# Editing a nanobody against a Gilvibacter HPt domain-containing protein

Target sequence: MEQPNLDYLKEISDGQPEVIAQFVGIIKEEFPGEFEQYQQLMKEKDWQHAAAMVHKLKHKISILGLKEGRAVAVTHEDALKGGDYQHSEAFAAVLNKIEVFLKDK

Starting nanobody, numbered sequentially like the target: QVQLVESGGGLVQPGGSLRLSCAASGFTISDSYFNWYRQVPGQGLEWVTSITYEGRKIYADSVKGRFTVSRDNPKSTVSLQMNSLKPEDTGVYYCMAIVFEDELSFHWGQGTQVTVSS

Modelled complex:
């Protein structure tokens, strides 16, 4: 099973812990609000703005090394633009992995 | 194709200022993170600063308070304002983009020389 990791952040920081910590700090500061906003937009059935939030979350998913999760996000974003929310459960599972991962950092 | 071109390097005296530019093309610039690195003589490649797609900025301790990174998405440019330059800032400065379009990928410019000397 794929799990979030810091491999990309290690690569761009040349392994420097302080730089990695700054990037992780930005993600920790931004992700909870983005996740909450995504959930609210889905509840309101505001598919266009939900897709825009999936787009933002896709970048965090990508930089945390979730390749399969990114594919889910791409599919979900595209589907939401057409009002199709069938991938919402799979996408939420990806976000929950990130939430758990960030709790330990 | 992804292209990054740095410019604005040169020779400057200690205490002086330079402004570097990175012209970007071939990808969705507004979705990308941008980074500046430098190759300092006698040292390895050193991370200098990063700016996220939403404009959050982070800096190496050695440049905090002296350097400012910025982005201008409509002009497809990222800039590095370097003030209070020191001889130890001498090096080749590289722009690097993290591109999220198909797969996450890293792209580098060719670099611009900054020389801080009396």
């Amino acid at each position: 099973m794929e799990q979030p990791n810091l491999d990309y952040l290690k690569e761009i920081s040349d392994g420097q812990p302080e730089v990695i910590a700054q990037f992780v700090g930005i993600i920790k500061e931004e992700f909870p609000g983005e996740f909450e906003q995504y959930q609210q937009l889905m509840k309101e059935k505001d598919w266009q703005h939900a897709a825009a939030m999936v787009h933002k979350l896709k970048h965090k998913i990508s930089i945390l090394g979730l390749k399969e999760g990114r594919a889910v996000a791409v599919t979900h974003e595209d589907a939401l633009k057409g009002g199709d929310y069938q991938h919402s459960e799979a996408f939420a599972a990806v976000l929950n992995k990130i939430e758990v991962f960030l709790k330990d950092k | 194709q992804v292209q990054l071109v740095e410019s604005g390097g040169g020779l400057v005296q200690p205490g002086g200022s330079l402004r570097l530019s990175c012209a970007a093309s071939g990808f969705t610039i507004s979705d990308s993170y941008f980074n500046w690195y430098r190759q300092v003589p006698g040292q390895g490649l050193e991370w200098v600063t990063s700016i996220t797609y939403e404009g959050r900025k982070i800096y190496a301790d050695s440049v905090k308070g002296r350097f400012t990174v910025s982005r201008d998405n409509p002009k497809s440019t990222v800039s590095l304002q370097m003030n209070s330059l020191k001889p130890e800032d001498t090096g080749v400065y590289y722009c690097m983009a993290i591109v999220f379009e198909d797969e996450l990928s890293f792209h580098w410019g060719q670099g611009t020389q900054v020389t801080v000397s009396s």

All structures here were computed, and every effect on binding was inferred from those models rather than measured.

## F100N

Placed in the starting design, F100N seemed unfavorable to predicted binding. In the binder's CDR3, Phe100 had rested against the target's His59 and Ser62 while its backbone hydrogen-bonded to Arg70. Asparagine made hydrogen bonds to Ser62 and Arg70 but gave up the packing, suggesting that a broad ring was worth more here than a small polar group. The starting design remained the current lead.

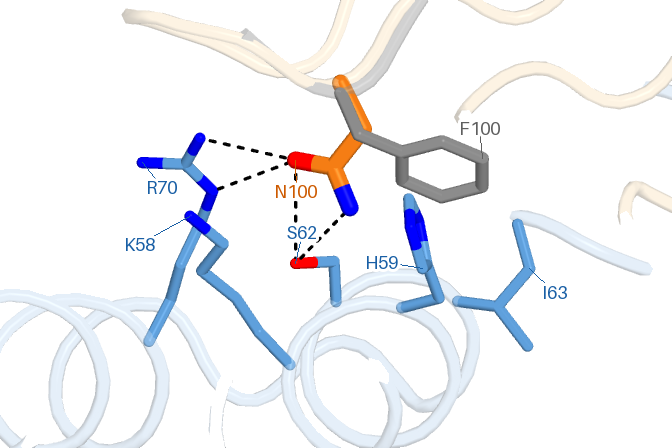
F100N, with the old side chain in gray, the new one in orange, and target residues including His59, Ser62 and Arg70 in blue. Throughout, dashed lines are the polar contacts of just the one model drawn; some don't hold up in repeat predictions, and the text doesn't count them.

## Y53S

Y53S appeared to help binding in the model. The binder's Tyr53, in CDR2, had lain against the target's His59 and hydrogen-bonded to the backbone of Lys56, whereas serine only grazed His59. Next door, the binder's Glu54 lost both its salt bridge to the target's Lys56 and an unfavorable approach to Glu34. The binder's Glu101 also lost a backbone hydrogen bond to the target's Arg70.

Relief of charge repulsion may have contributed, but so much lost contact did not readily explain a gain. This mutant became the current lead.

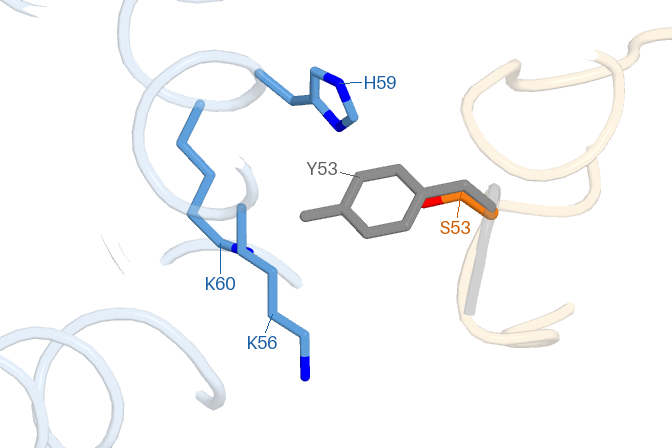
Y53S beside the target's Lys56, His59 and Lys60.

## Y33D

With Y33D, the binder was predicted to grip the target far worse. Tyr33 in CDR1 had leaned on the target's Phe23, and aspartate found no lasting partner. New backbone hydrogen bonds from the binder's Asp31 and Glu101 did not compensate. Trading an aromatic ring for a charge beside a hydrophobic surface was probably costly, and Tyr33 stayed.

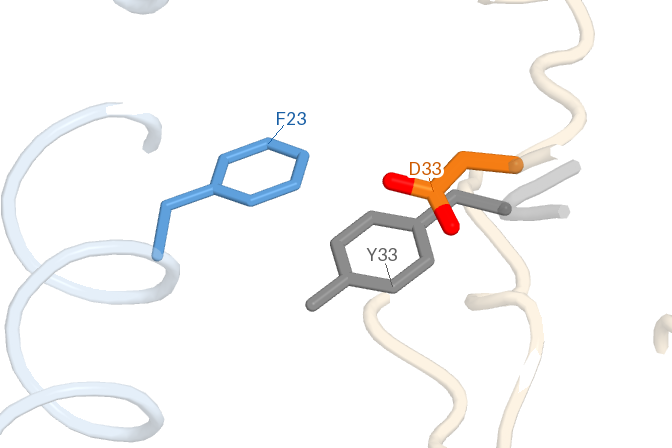
Y33D and the target's Phe23.

## D102G

The mutant bearing D102G was expected to engage the target less tightly than the current lead. Both residues at this CDR3 position hydrogen-bonded to the target's Arg70 through the backbone, so the contacts offered no explanation. Glycine's flexibility may have made the loop harder to hold in place. The edit was dropped.

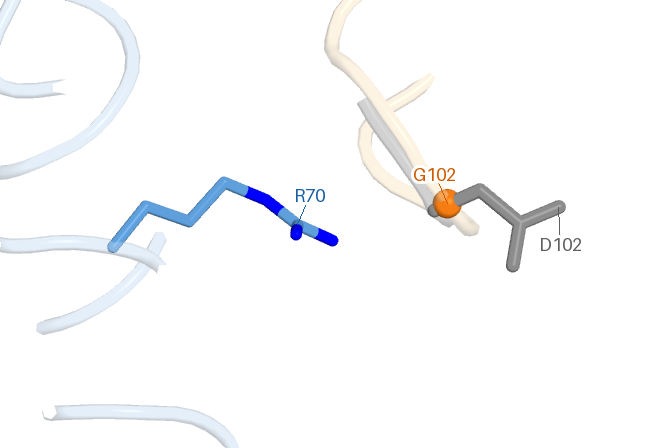
D102G and the target's Arg70.

## R56T and F100L

Together, R56T and F100L seemed strongly unfavorable to predicted binding. Arg56 in the binder's CDR2 had lain along the target's Ile26 and formed salt bridges with Glu29 and Glu30. Threonine still touched Ile26 but offered only a hydrogen bond to Glu30. In CDR3, Leu100 kept the contacts with the target's His59 and Arg70 but lost Ser62.

Hydrogen bonds gained elsewhere did not rescue the mutant. Either the missing charge or the missing ring could have been responsible, and neither edit was kept.

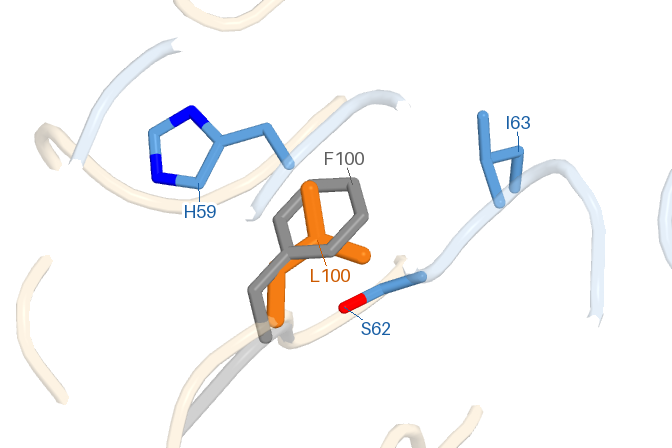
F100L near the target's His59, Ser62 and Ile63.

## D31Y and F100L

The pairing of D31Y with F100L appeared to hurt modelled binding badly. In CDR1, Tyr31 sat against the target's His55 and His59 as aspartate had, but without the hydrogen bond to His55. The binder's Leu100 reached the target's His59 while losing Ser62 and Arg70, and CDR2 shed some contact with the target's Ile26 and Phe23.

F100L was shared with the previous mutant, which made it a suspect, but it was never tested alone. The current lead was unchanged.

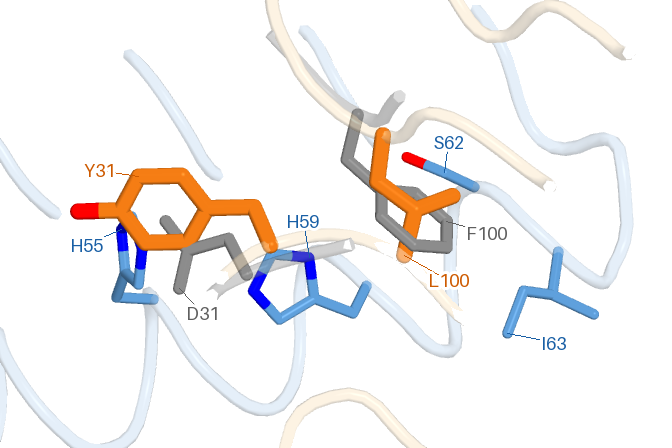
D31Y and F100L with the target's His55, His59, Ser62 and Ile63.

## D31E and E54R

With D31E and E54R, the binder gripped the target better in the prediction. Glu31 preserved aspartate's hydrogen bond to the target's His55 and its contacts with His55 and His59. The visible change was in CDR2, where Glu54 had only brushed the target's Lys56. Arg54 lay against the target's Glu30 and formed salt bridges with Glu30 and Glu34, although it also approached the positively charged Lys60.

A positive side chain facing acidic residues was a plausible source of the gain, but the edits were not separated. Both entered the current lead.

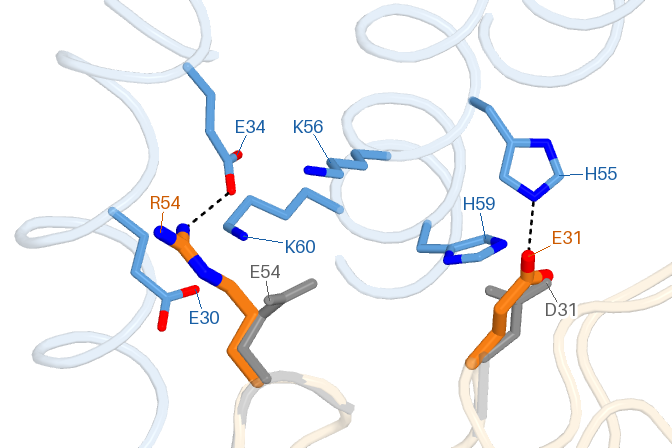
D31E and E54R among the target's Glu30, Glu34, His55, Lys56, His59 and Lys60.

## R56K and F100E

The binder bearing R56K and F100E was predicted to engage the target far less tightly than the current lead. It could not be placed on the target reliably, so no new contacts could be read. Previously, the binder's Arg56 had met the target's Ile26 and Glu29, and Phe100 had covered His59, Ser62 and Ile63. Lysine kept the charge with less reach, while glutamate put a charge where a nonpolar ring had been. Either might have mattered, and both were discarded.

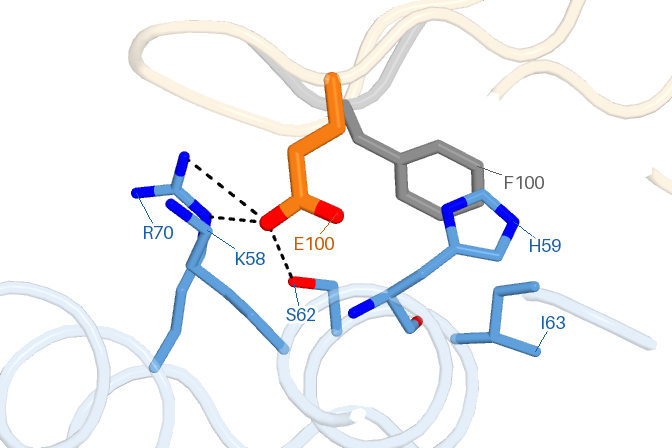
F100E with the target's His59, Ser62, Ile63 and Arg70.

## L104I

In the current lead, L104I seemed highly unfavorable to computed binding. Leu104 in CDR3 had nestled against the target's Tyr8, Ser62 and Ile63. Isoleucine touched these too, adding Ile12 and a backbone hydrogen bond to Tyr8, but the binder now sat in a different pose. Isoleucine branches closer to the backbone than leucine and perhaps fitted the original arrangement poorly. Leu104 was retained.

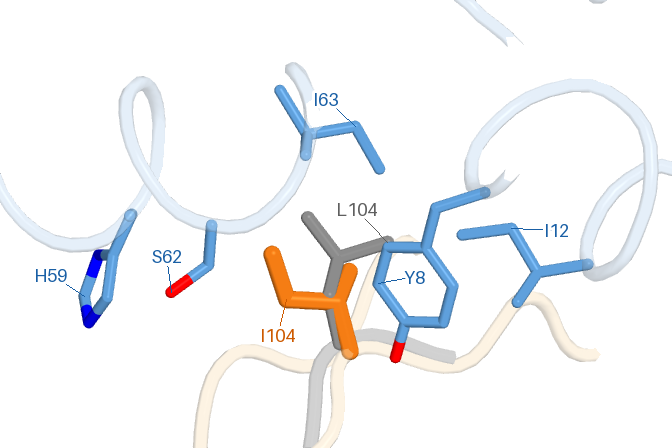
L104I, with the old binder laid onto the new pose, near the target's Tyr8, Ile12, Ser62 and Ile63.

## I58L

I58L appeared not to matter for predicted binding. Ile58 in CDR2 had contacted the target's Gln22 and Phe23, and leucine kept these while also reaching Ile26. This patch apparently accepted either shape of hydrophobic side chain. The current lead kept Ile58.

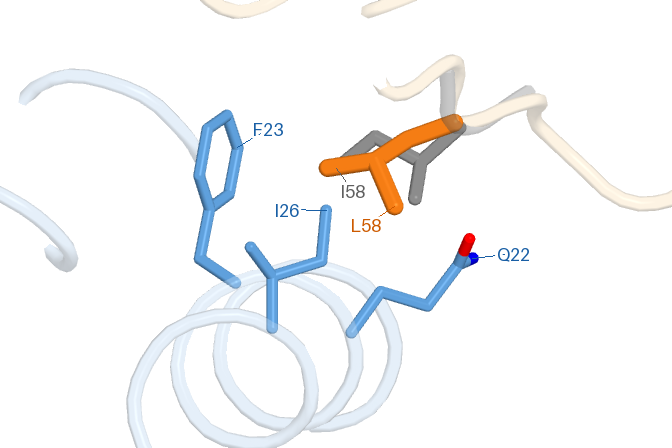
I58L against the target's Gln22, Phe23 and Ile26.

## R56M

With R56M, the modelled grip on the target was worse. Methionine preserved this CDR2 position's contact with the target's Ile26 and also touched Glu30, but it could not replace arginine's salt bridge to Glu29. As a lone edit, it suggested that a long nonpolar chain did only part of arginine's job. Arg56 stayed.

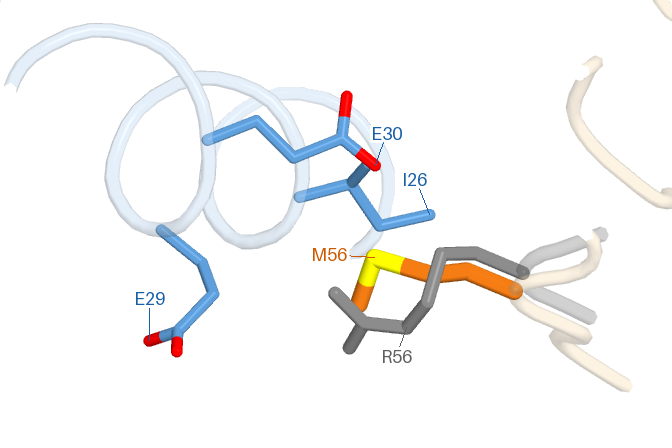
R56M beside the target's Ile26, Glu29 and Glu30.

## N35D

The mutant bearing N35D was expected to hold the target much less tightly than the current lead. Asn35 in CDR1 had made only glancing contact with the target's Ile12 and Phe23, yet with aspartate the model found no trustworthy arrangement of the complex. The side chains are almost the same size, so the likely problem was a charge near those hydrophobic residues. The edit was rejected.

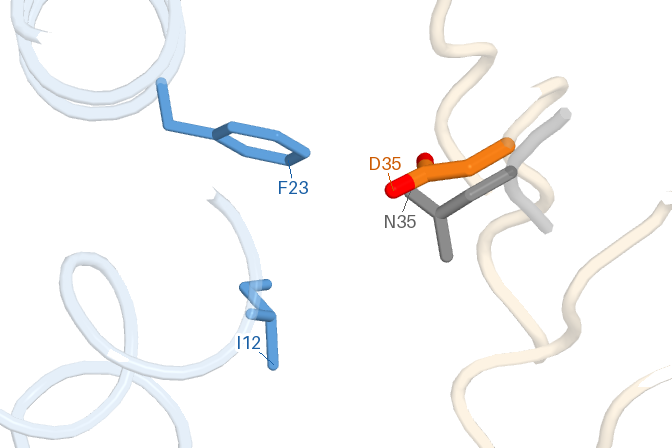
N35D near the target's Ile12 and Phe23.

## F106Y

F106Y seemed inconsequential for predicted binding. Like phenylalanine, tyrosine at this CDR3 position rested on the target's Tyr8, Glu11 and Ile12, and it added a hydrogen bond to Glu11. Elsewhere, the binder's Tyr33 gained contact with the target's Phe23 and framework residues gained backbone hydrogen bonds to Gln16, while the binder's Leu104 lost touch with the target's Ile63. The shared ring probably did most of the work, and Phe106 remained.

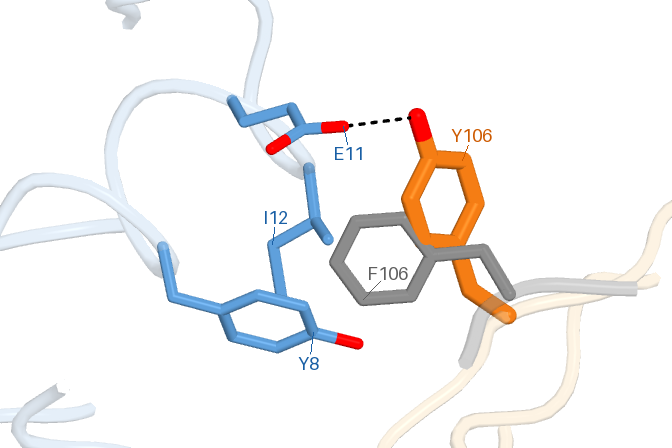
F106Y with the target's Tyr8, Glu11 and Ile12.

## D102P

D102P appeared to make little difference to modelled binding. Proline kept the CDR3 backbone hydrogen bond to the target's Arg70. The binder's Glu101 gained a salt bridge to the target's Lys58 and contact with His55, and the binder's Met96 reached the target's Ile12, but Phe100 slipped off the target's Ile63.

Since proline was tolerated and glycine was not, loop restraint may have mattered more here than charge. The current lead kept Asp102.

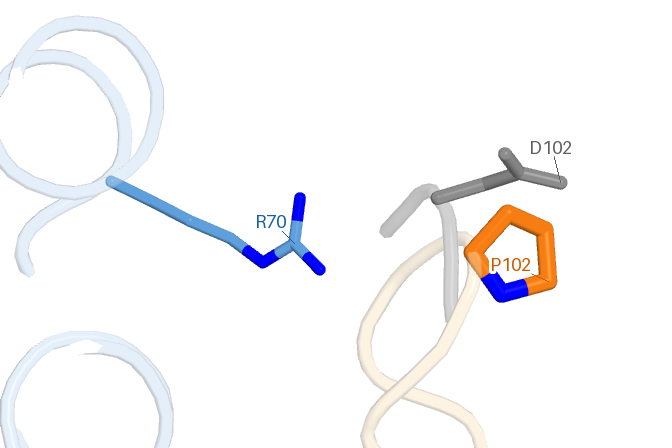
D102P and the target's Arg70.

## I98V

With I98V, the binder was predicted to grip the target better. Ile98 in CDR3 had touched the target's Ile12 and Ile63, while the shorter valine touched only Ile12. The binder's Thr52 also lost contact with the target's Ile26. These losses did not account for the improvement, though a smaller side chain may have eased crowding. This mutant became the current lead.

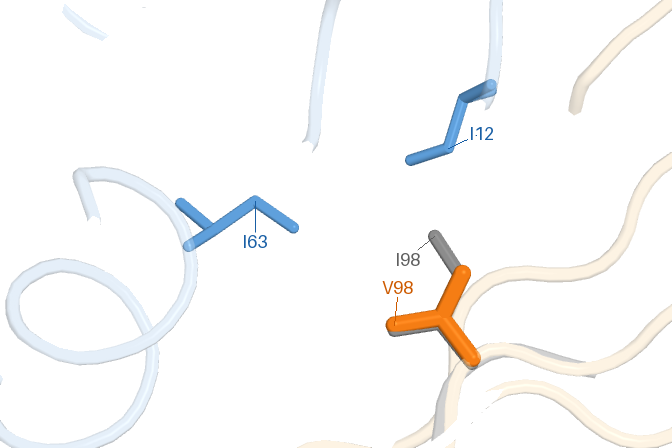
I98V with the target's Ile12 and Ile63.

## V98Y and D102V

The binder bearing V98Y and D102V engaged the target far less tightly than the current lead, according to the model. Its pose changed: Tyr98 met the target's Phe23 and Ile26 instead of Ile12, and Val102 only skimmed the target's Arg70, without the backbone hydrogen bond. A bulky ring at binder position 98 may have displaced CDR3, but the valine could also have contributed. Neither edit was carried forward.

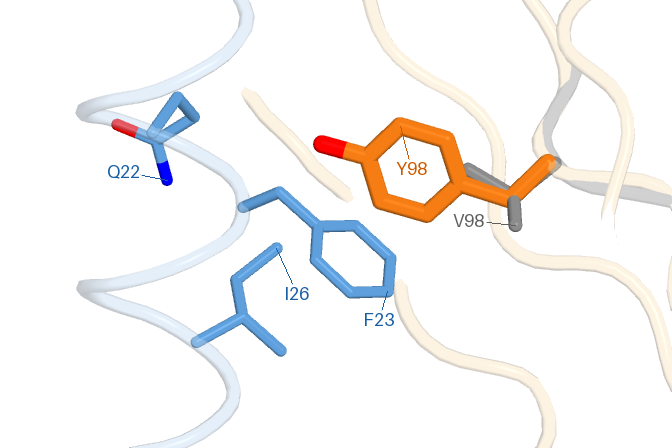
V98Y, with the old binder laid onto the new pose, near the target's Gln22, Phe23 and Ile26.

## The resulting design

The best design overall carried D31E, Y53S, E54R and I98V. Its interface was modelled confidently, and its predicted binding was far better than that of the starting nanobody.

Final sequence: QVQLVESGGGLVQPGGSLRLSCAASGFTISESYFNWYRQVPGQGLEWVTSITSRGRKIYADSVKGRFTVSRDNPKSTVSLQMNSLKPEDTGVYYCMAVVFEDELSFHWGQGTQVTVSS

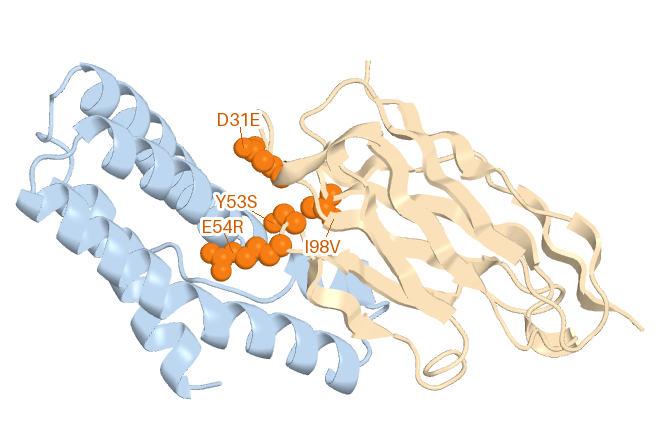
The whole final complex, with the target in pale blue, the binder in pale orange, and side chains that differ from the start as orange spheres.

## What this target wants from a binder

The predictions favored well-fitted hydrophobic side chains in CDR3: phenylalanine at binder position 100 over the target's His59, Ser62 and Ile63, leucine at 104 against Tyr8, Ser62 and Ile63, a compact valine at 98 on Ile12, and either phenylalanine or tyrosine at 106 beside Tyr8, Glu11 and Ile12. The loop's backbone held the target's Arg70, with aspartate or proline acceptable at binder position 102.

In CDR2, they favored arginine at 56, spanning the target's Ile26 and Glu29, serine over tyrosine at 53, and isoleucine or leucine at 58 against the target's Gln22 and Phe23. The binder's Arg54, facing the target's Glu30 and Glu34, was favored jointly with Glu31, which hydrogen-bonded to the target's His55. The framework's Tyr37 and Trp47 met the target's Ile12 and Val19 but were never varied.

The models argued against aspartate at binder positions 33 and 35, near the target's hydrophobic Phe23, and against asparagine at 100, methionine at 56, glycine at 102 and isoleucine at 104. A bulky ring at 98 was also suspect. Extra contacts alone were a poor guide, since predicted binding twice improved when a side chain became smaller and touched less.